# Designing a nanobody against an EthD domain-containing protein

The starting design is a nanobody (VHH) that sets its three CDR loops against an EthD domain-containing protein from *Neoarthrinium moseri*. All structures and binding outcomes here come from computation, not measurement.

Target sequence: MAATLCVAYPPGSDIDLDYYLEKHIPWSLELWEGDGSDGRKGSIIDWKVYTAAATSGDEDDNNGPSYELLFTCTWASREAMEAAQSAVTPKQHKEAWEDVANYSKKSPVVWIMEQKASS

Starting nanobody: QVQLVETGGGLVQAGGSLRLSCATSGFIFNNNFLGWYRQAPGKERELVASINGRGDTDYADSVKGRFTISRDNAKNTISLEMNSLKPDDTAVYYCNILLWFGFTLGNWGQGTQVTVSS

Numbering runs sequentially along each chain, not by an antibody scheme. The binder's CDR1 and CDR2 lie along the target surface from E79 to H93. In CDR3, the binder's W100 and F101 reach between helices and strands: W100 meets target L5, W32, V88, H93 and A96, while F101 lies among residues including target V7, H24, W97 and P108.

Every change is to the binder. Each trial is built on and compared with the parent, the best design so far.

## Trial 1: L98→A

Shortening L98 in CDR3 is predicted to hurt. The leucine only grazes target Q85 and H93, and the variant has no reliable pose. Such light contact does not explain the loss, though leucine may help shape the loop.

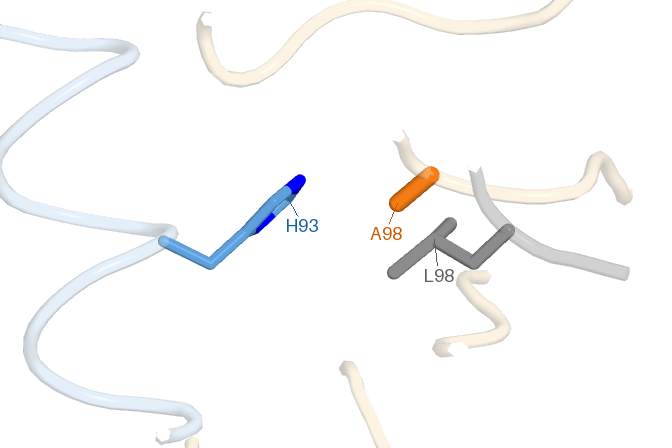
L98→A beside target H93, with the old side chain gray, the new one orange and target residues blue. Each close-up shows one of several predicted models, with close polar atoms joined by dashes; some don't hold up in repeat predictions, and the text doesn't count them.

## Trial 2: D58→W

D58→W in CDR2 gives a predicted loss. The aspartate rests against target P90. An aromatic ring often suits a proline surface, but this variant cannot be placed with confidence, so the cause is unclear.

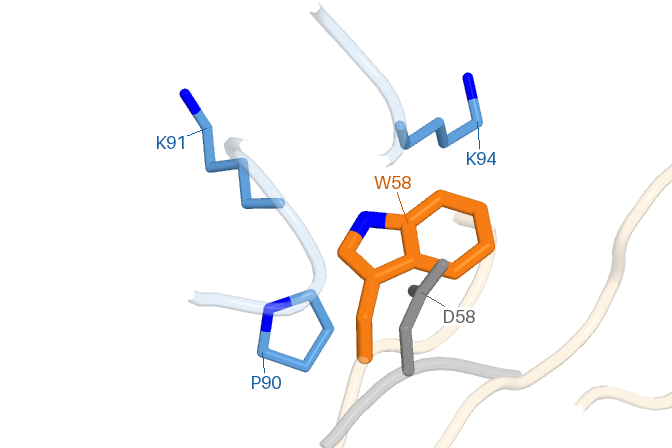
D58→W with target P90, K91 and K94.

## Trial 3: L99→N and F101→D

With these CDR3 changes, the design is predicted to bind far worse. L99 lies against target I112, and F101 fills a largely nonpolar pocket. No dependable pose emerges. Burying polar groups here, especially a carboxylate, is probably costly, although the changes are not tested separately.

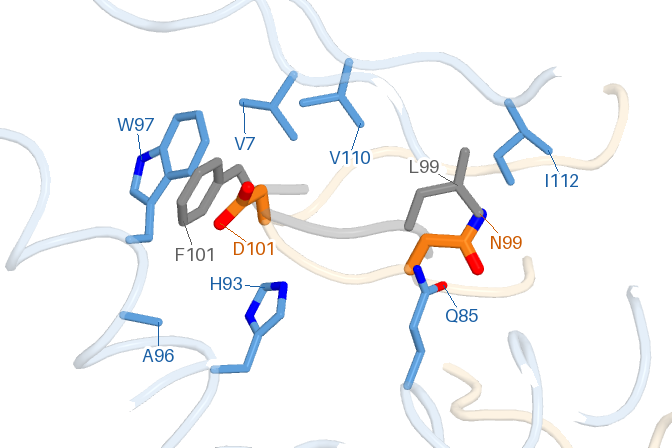
F101→D and L99→N with target V7, H93, W97, V110 and I112.

## Trial 4: N30→Y, D58→W and F101→L

Together these bring a predicted gain and become the parent. The binder's Y30 only brushes target E82, whereas W58 covers target P90 and adds K94. L101 touches less of the pocket than phenylalanine, keeping target A96, V100 and the backbone hydrogen bond to H93. The binder's L99 and G102 gain backbone bonds to that histidine too.

The smaller leucine may let CDR3 settle better, but no change can take sole credit. D58→W, a predicted loss alone, evidently fits within this combination.

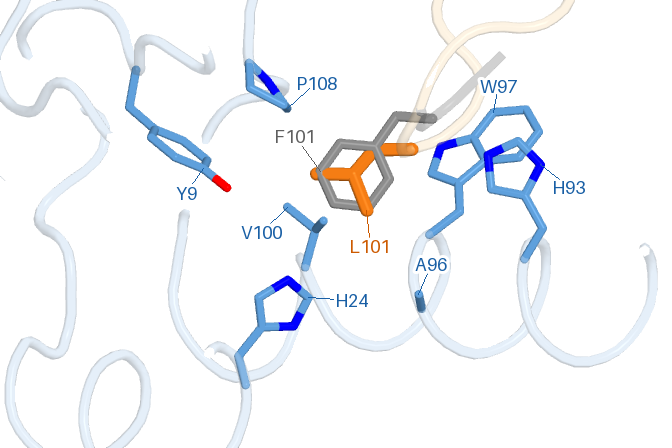
F101→L among target H24, H93, A96, W97, V100 and P108.

## Trial 5: F103→A

Trimming F103 in CDR3 is expected to help, and the change is carried forward. Phenylalanine lies on target V109 and V110; alanine keeps V110, while the binder's L101 gains target P108. Removing the ring may give the loop room to seat against the strand.

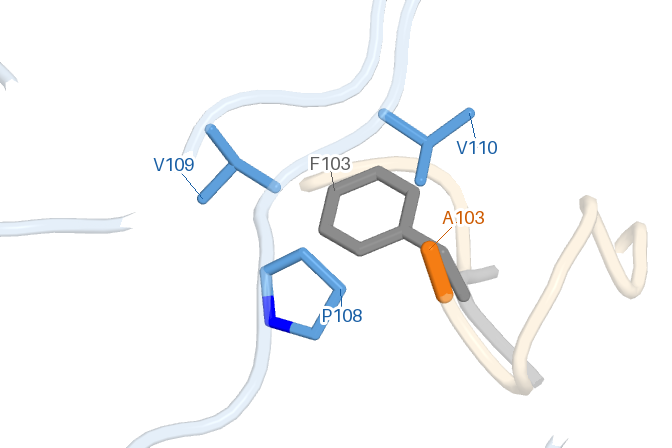
F103→A with target P108, V109 and V110.

## Trial 6: N32→R and F33→L

This CDR1 pair is predicted to bind better and joins the parent. The binder's N32 scarcely reaches target S86, but the longer arginine hydrogen-bonds to target Q85. L33 retains the ring's packing on target P90 and H93 while giving up T89. The new polar bond plausibly contributes, though neither change is isolated.

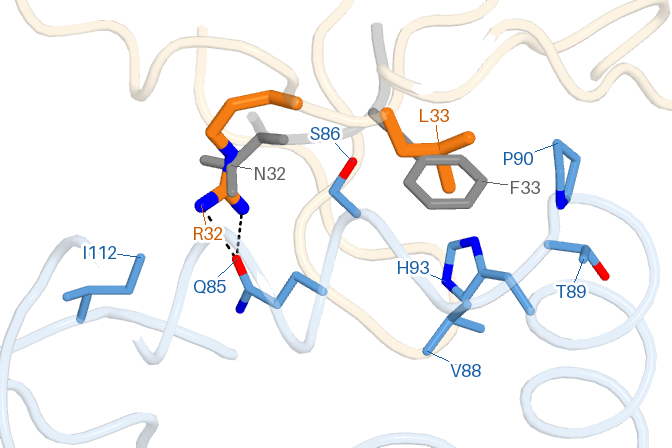
F33→L and N32→R with target Q85, S86, T89, P90 and H93.

## Trial 7: L99→V and L101→F

The result is a large predicted loss. The binder's V99 keeps target V110 and adds a backbone bond to H93, while F101 regains target V7 and H24. These richer contacts do not explain the outcome; the ring or the β-branched valine might strain the loop.

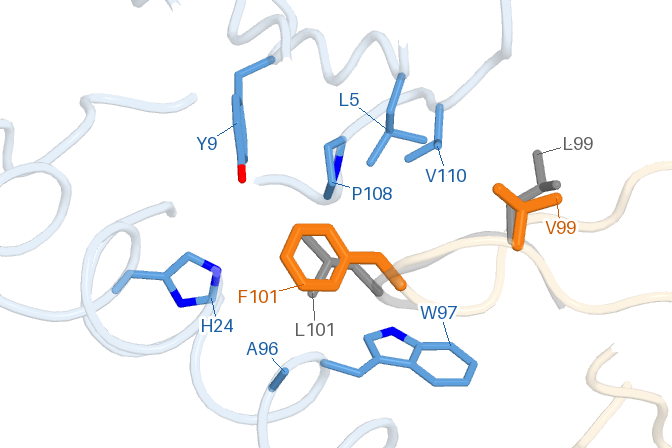
L101→F and L99→V with target L5, H24, A96, W97, P108 and V110.

## Trial 8: N52→L, W58→D and L101→E

These changes are expected to hurt badly, and the complex has no trustworthy pose. They remove the side chain of N52, which hydrogen-bonds to the target backbone at S86 and V88, and the ring covering target P90, K91 and K94. They also put a charge at the pocket position. Any of these could contribute.

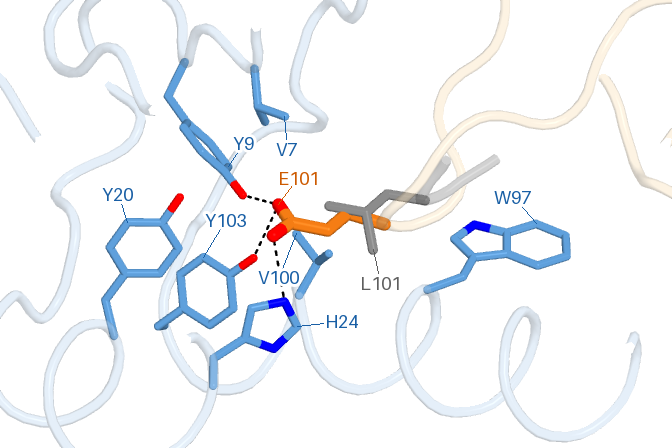
L101→E with target V7, Y9, H24, W97 and V100.

## Trial 9: N52→L, W58→D and A103→G

Binding is predicted to be far worse. The binder's L52 touches target S86 and P90 but cannot replace asparagine's hydrogen bonds. D58 only skims target P90 and K94, and G103 nearly loses target V110. With position 101 unchanged, the loss seems to reflect a looser grip across CDR2 and the strand.

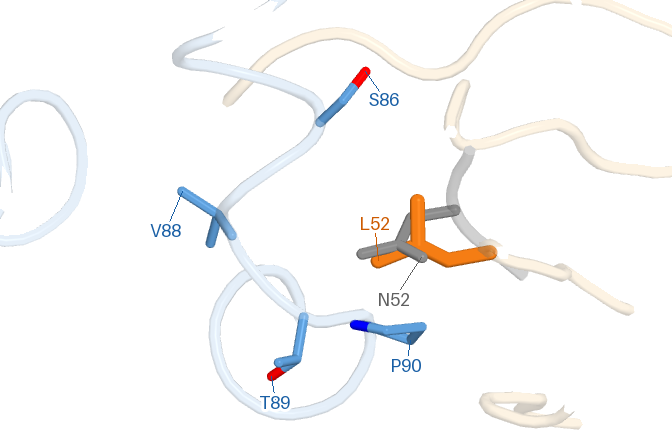
N52→L with target S86, V88, T89 and P90.

## Trial 10: N52→P

This single CDR2 change produces a large predicted loss. The hydrogen bonds to target S86 and V88 vanish. The binder's L33 and D56 also leave target P90, and R54 leaves target A87. Asparagine's amide appears to anchor the surrounding loops, a job neither leucine nor proline can do, though proline may also distort the backbone.

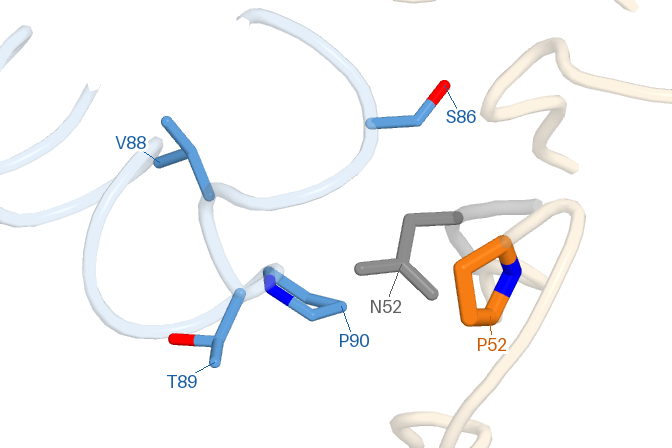
N52→P beside target S86, V88, T89 and P90.

## Trial 11: I51→V, L101→M and G102→T

A large predicted loss follows these changes. In the parent, I51 has only glancing contact with target P90, as G102 does with target H93 and W97, while L101 occupies the pocket. The variant's pose is too uncertain to interpret. Threonine may restrict a turn that relies on glycine's flexibility.

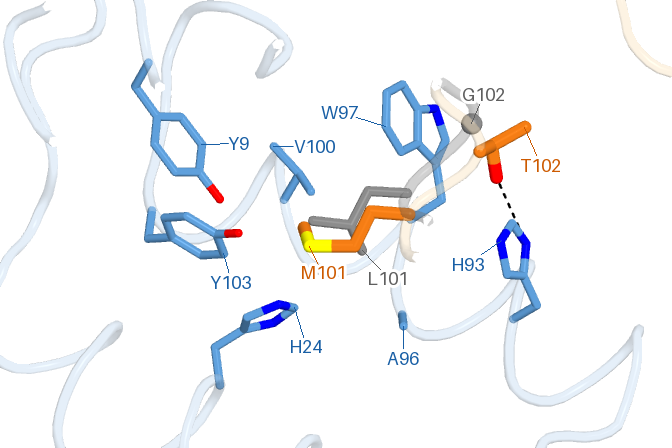
L101→M and G102→T with target H24, H93, A96, W97 and V100.

## Trial 12: L33→M, R54→L and L101→Y

This combination is predicted to bind worse. The binder's M33 preserves contact with target P90 and H93, and Y101 fills more of the pocket, hydrogen-bonding to target H24. L54, however, loses arginine's salt bridge to target D38 and its packing on A87. That lost bridge or the extra pocket bulk could be responsible.

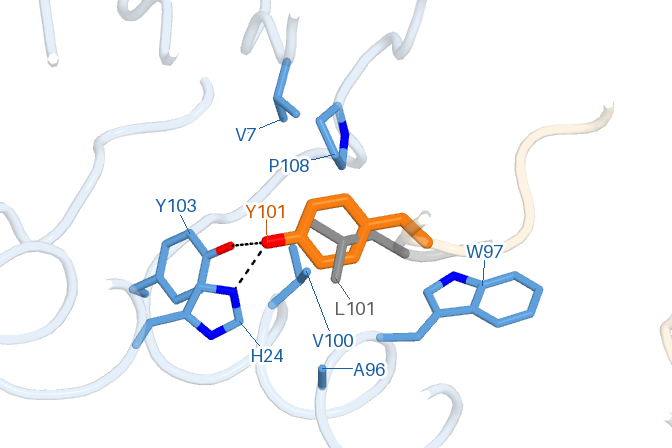
L101→Y among target V7, H24, A96, W97, V100 and P108.

## Trial 13: Y30→S and T57→G

Predicted binding is essentially unchanged, so the parent stays. The binder's Y30 gives up a faint contact with target E82, which R32 now touches. Position 57 remains at the fringe of target P90. Both replaced side chains appear peripheral.

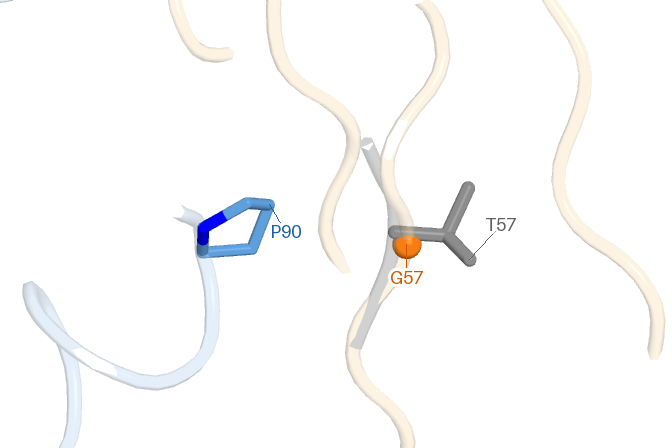
T57→G near target P90.

## Trial 14: F29→Y, S50→A and G102→S

These small changes are expected to hurt greatly. The binder's Y29 gains target E82, and position 50 still just brushes target P90. S102 presses against target W97, while the binder's L101 loses its backbone bond to that residue. As with threonine, a side chain at 102 may disturb the turn, but this is not isolated.

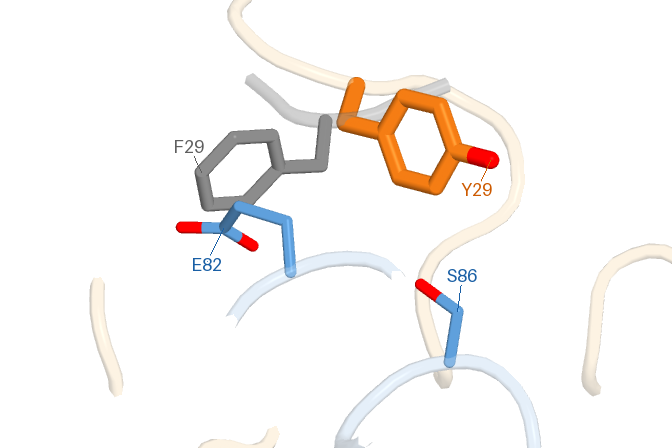
F29→Y with target E82 and S86, with the old binder laid onto the new pose.

## Trial 15: N52→L, W100→F and L101→E

The design is predicted to bind much worse, and no convincing pose is found. It sacrifices the CDR2 hydrogen bonds, shrinks the ring lying against target L5, W32 and V88, and places glutamate at the nonpolar pocket. The effect of W100→F cannot be separated from the rest.

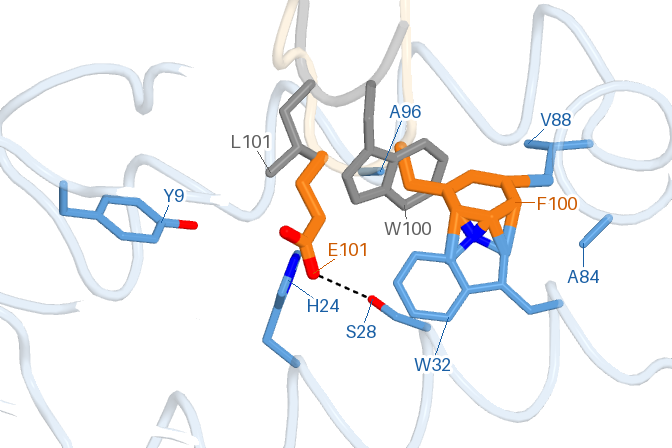
L101→E and W100→F with target Y9, H24, W32, V88 and A96.

## Trial 16: L33→V and L98→Y

This pair carries a large predicted loss. The shorter V33 no longer packs against target P90 and H93. Y98 gains a hydrogen bond to the backbone of target H93 and contact with W97, but the binder's L101 loses its backbone bonds to both, and W100 leaves target V88. Tyrosine may be displacing the loop.

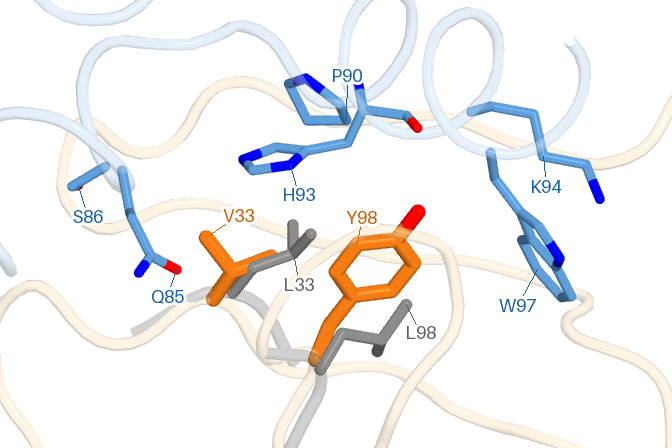
L98→Y and L33→V with target Q85, P90, H93, K94 and W97.

## The resulting design

The best design overall comes from trial 6 and carries N30→Y, N32→R, F33→L, D58→W, F101→L and F103→A. It is predicted to bind far better than the start, with a confidently modelled interface.

Final nanobody: QVQLVETGGGLVQAGGSLRLSCATSGFIFYNRLLGWYRQAPGKERELVASINGRGDTWYADSVKGRFTISRDNAKNTISLEMNSLKPDDTAVYYCNILLWLGATLGNWGQGTQVTVSS

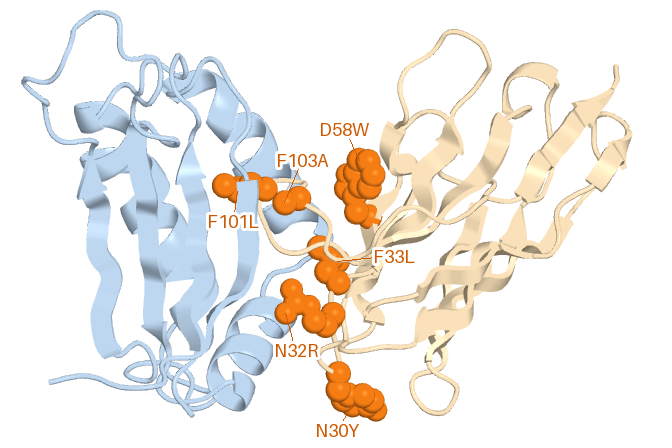
The final complex, with the target pale blue, the binder pale orange and side chains that differ from the start as orange spheres.

## What this target wants from a binder

The predictions favor a nonpolar CDR3 tip, with W100 against target L5, W32 and V88, and L101 against target A96, V100 and P108, its backbone bonded to H93 and W97. Around that tip they favor leucine at 98 and 99, glycine at 102 and a small alanine at 103.

Along the neighboring surface, they favor the binder's N52 bonding to the target backbone at S86 and V88, with L33 and W58 covering target P90. The binder's R32 reaches target Q85, and R54 pairs with target D38. Binder positions 30 and 57 look tolerant.

The predictions argue against removing the amide at 52, shrinking L98, putting acids at 101 or adding a side chain at 102. Extra bulk in CDR3 also deserves caution, since added contacts there repeatedly accompany predicted losses. Only the preferences at 52, 98 and 103 are supported by single changes; the others are inferred from combinations and modelled contacts.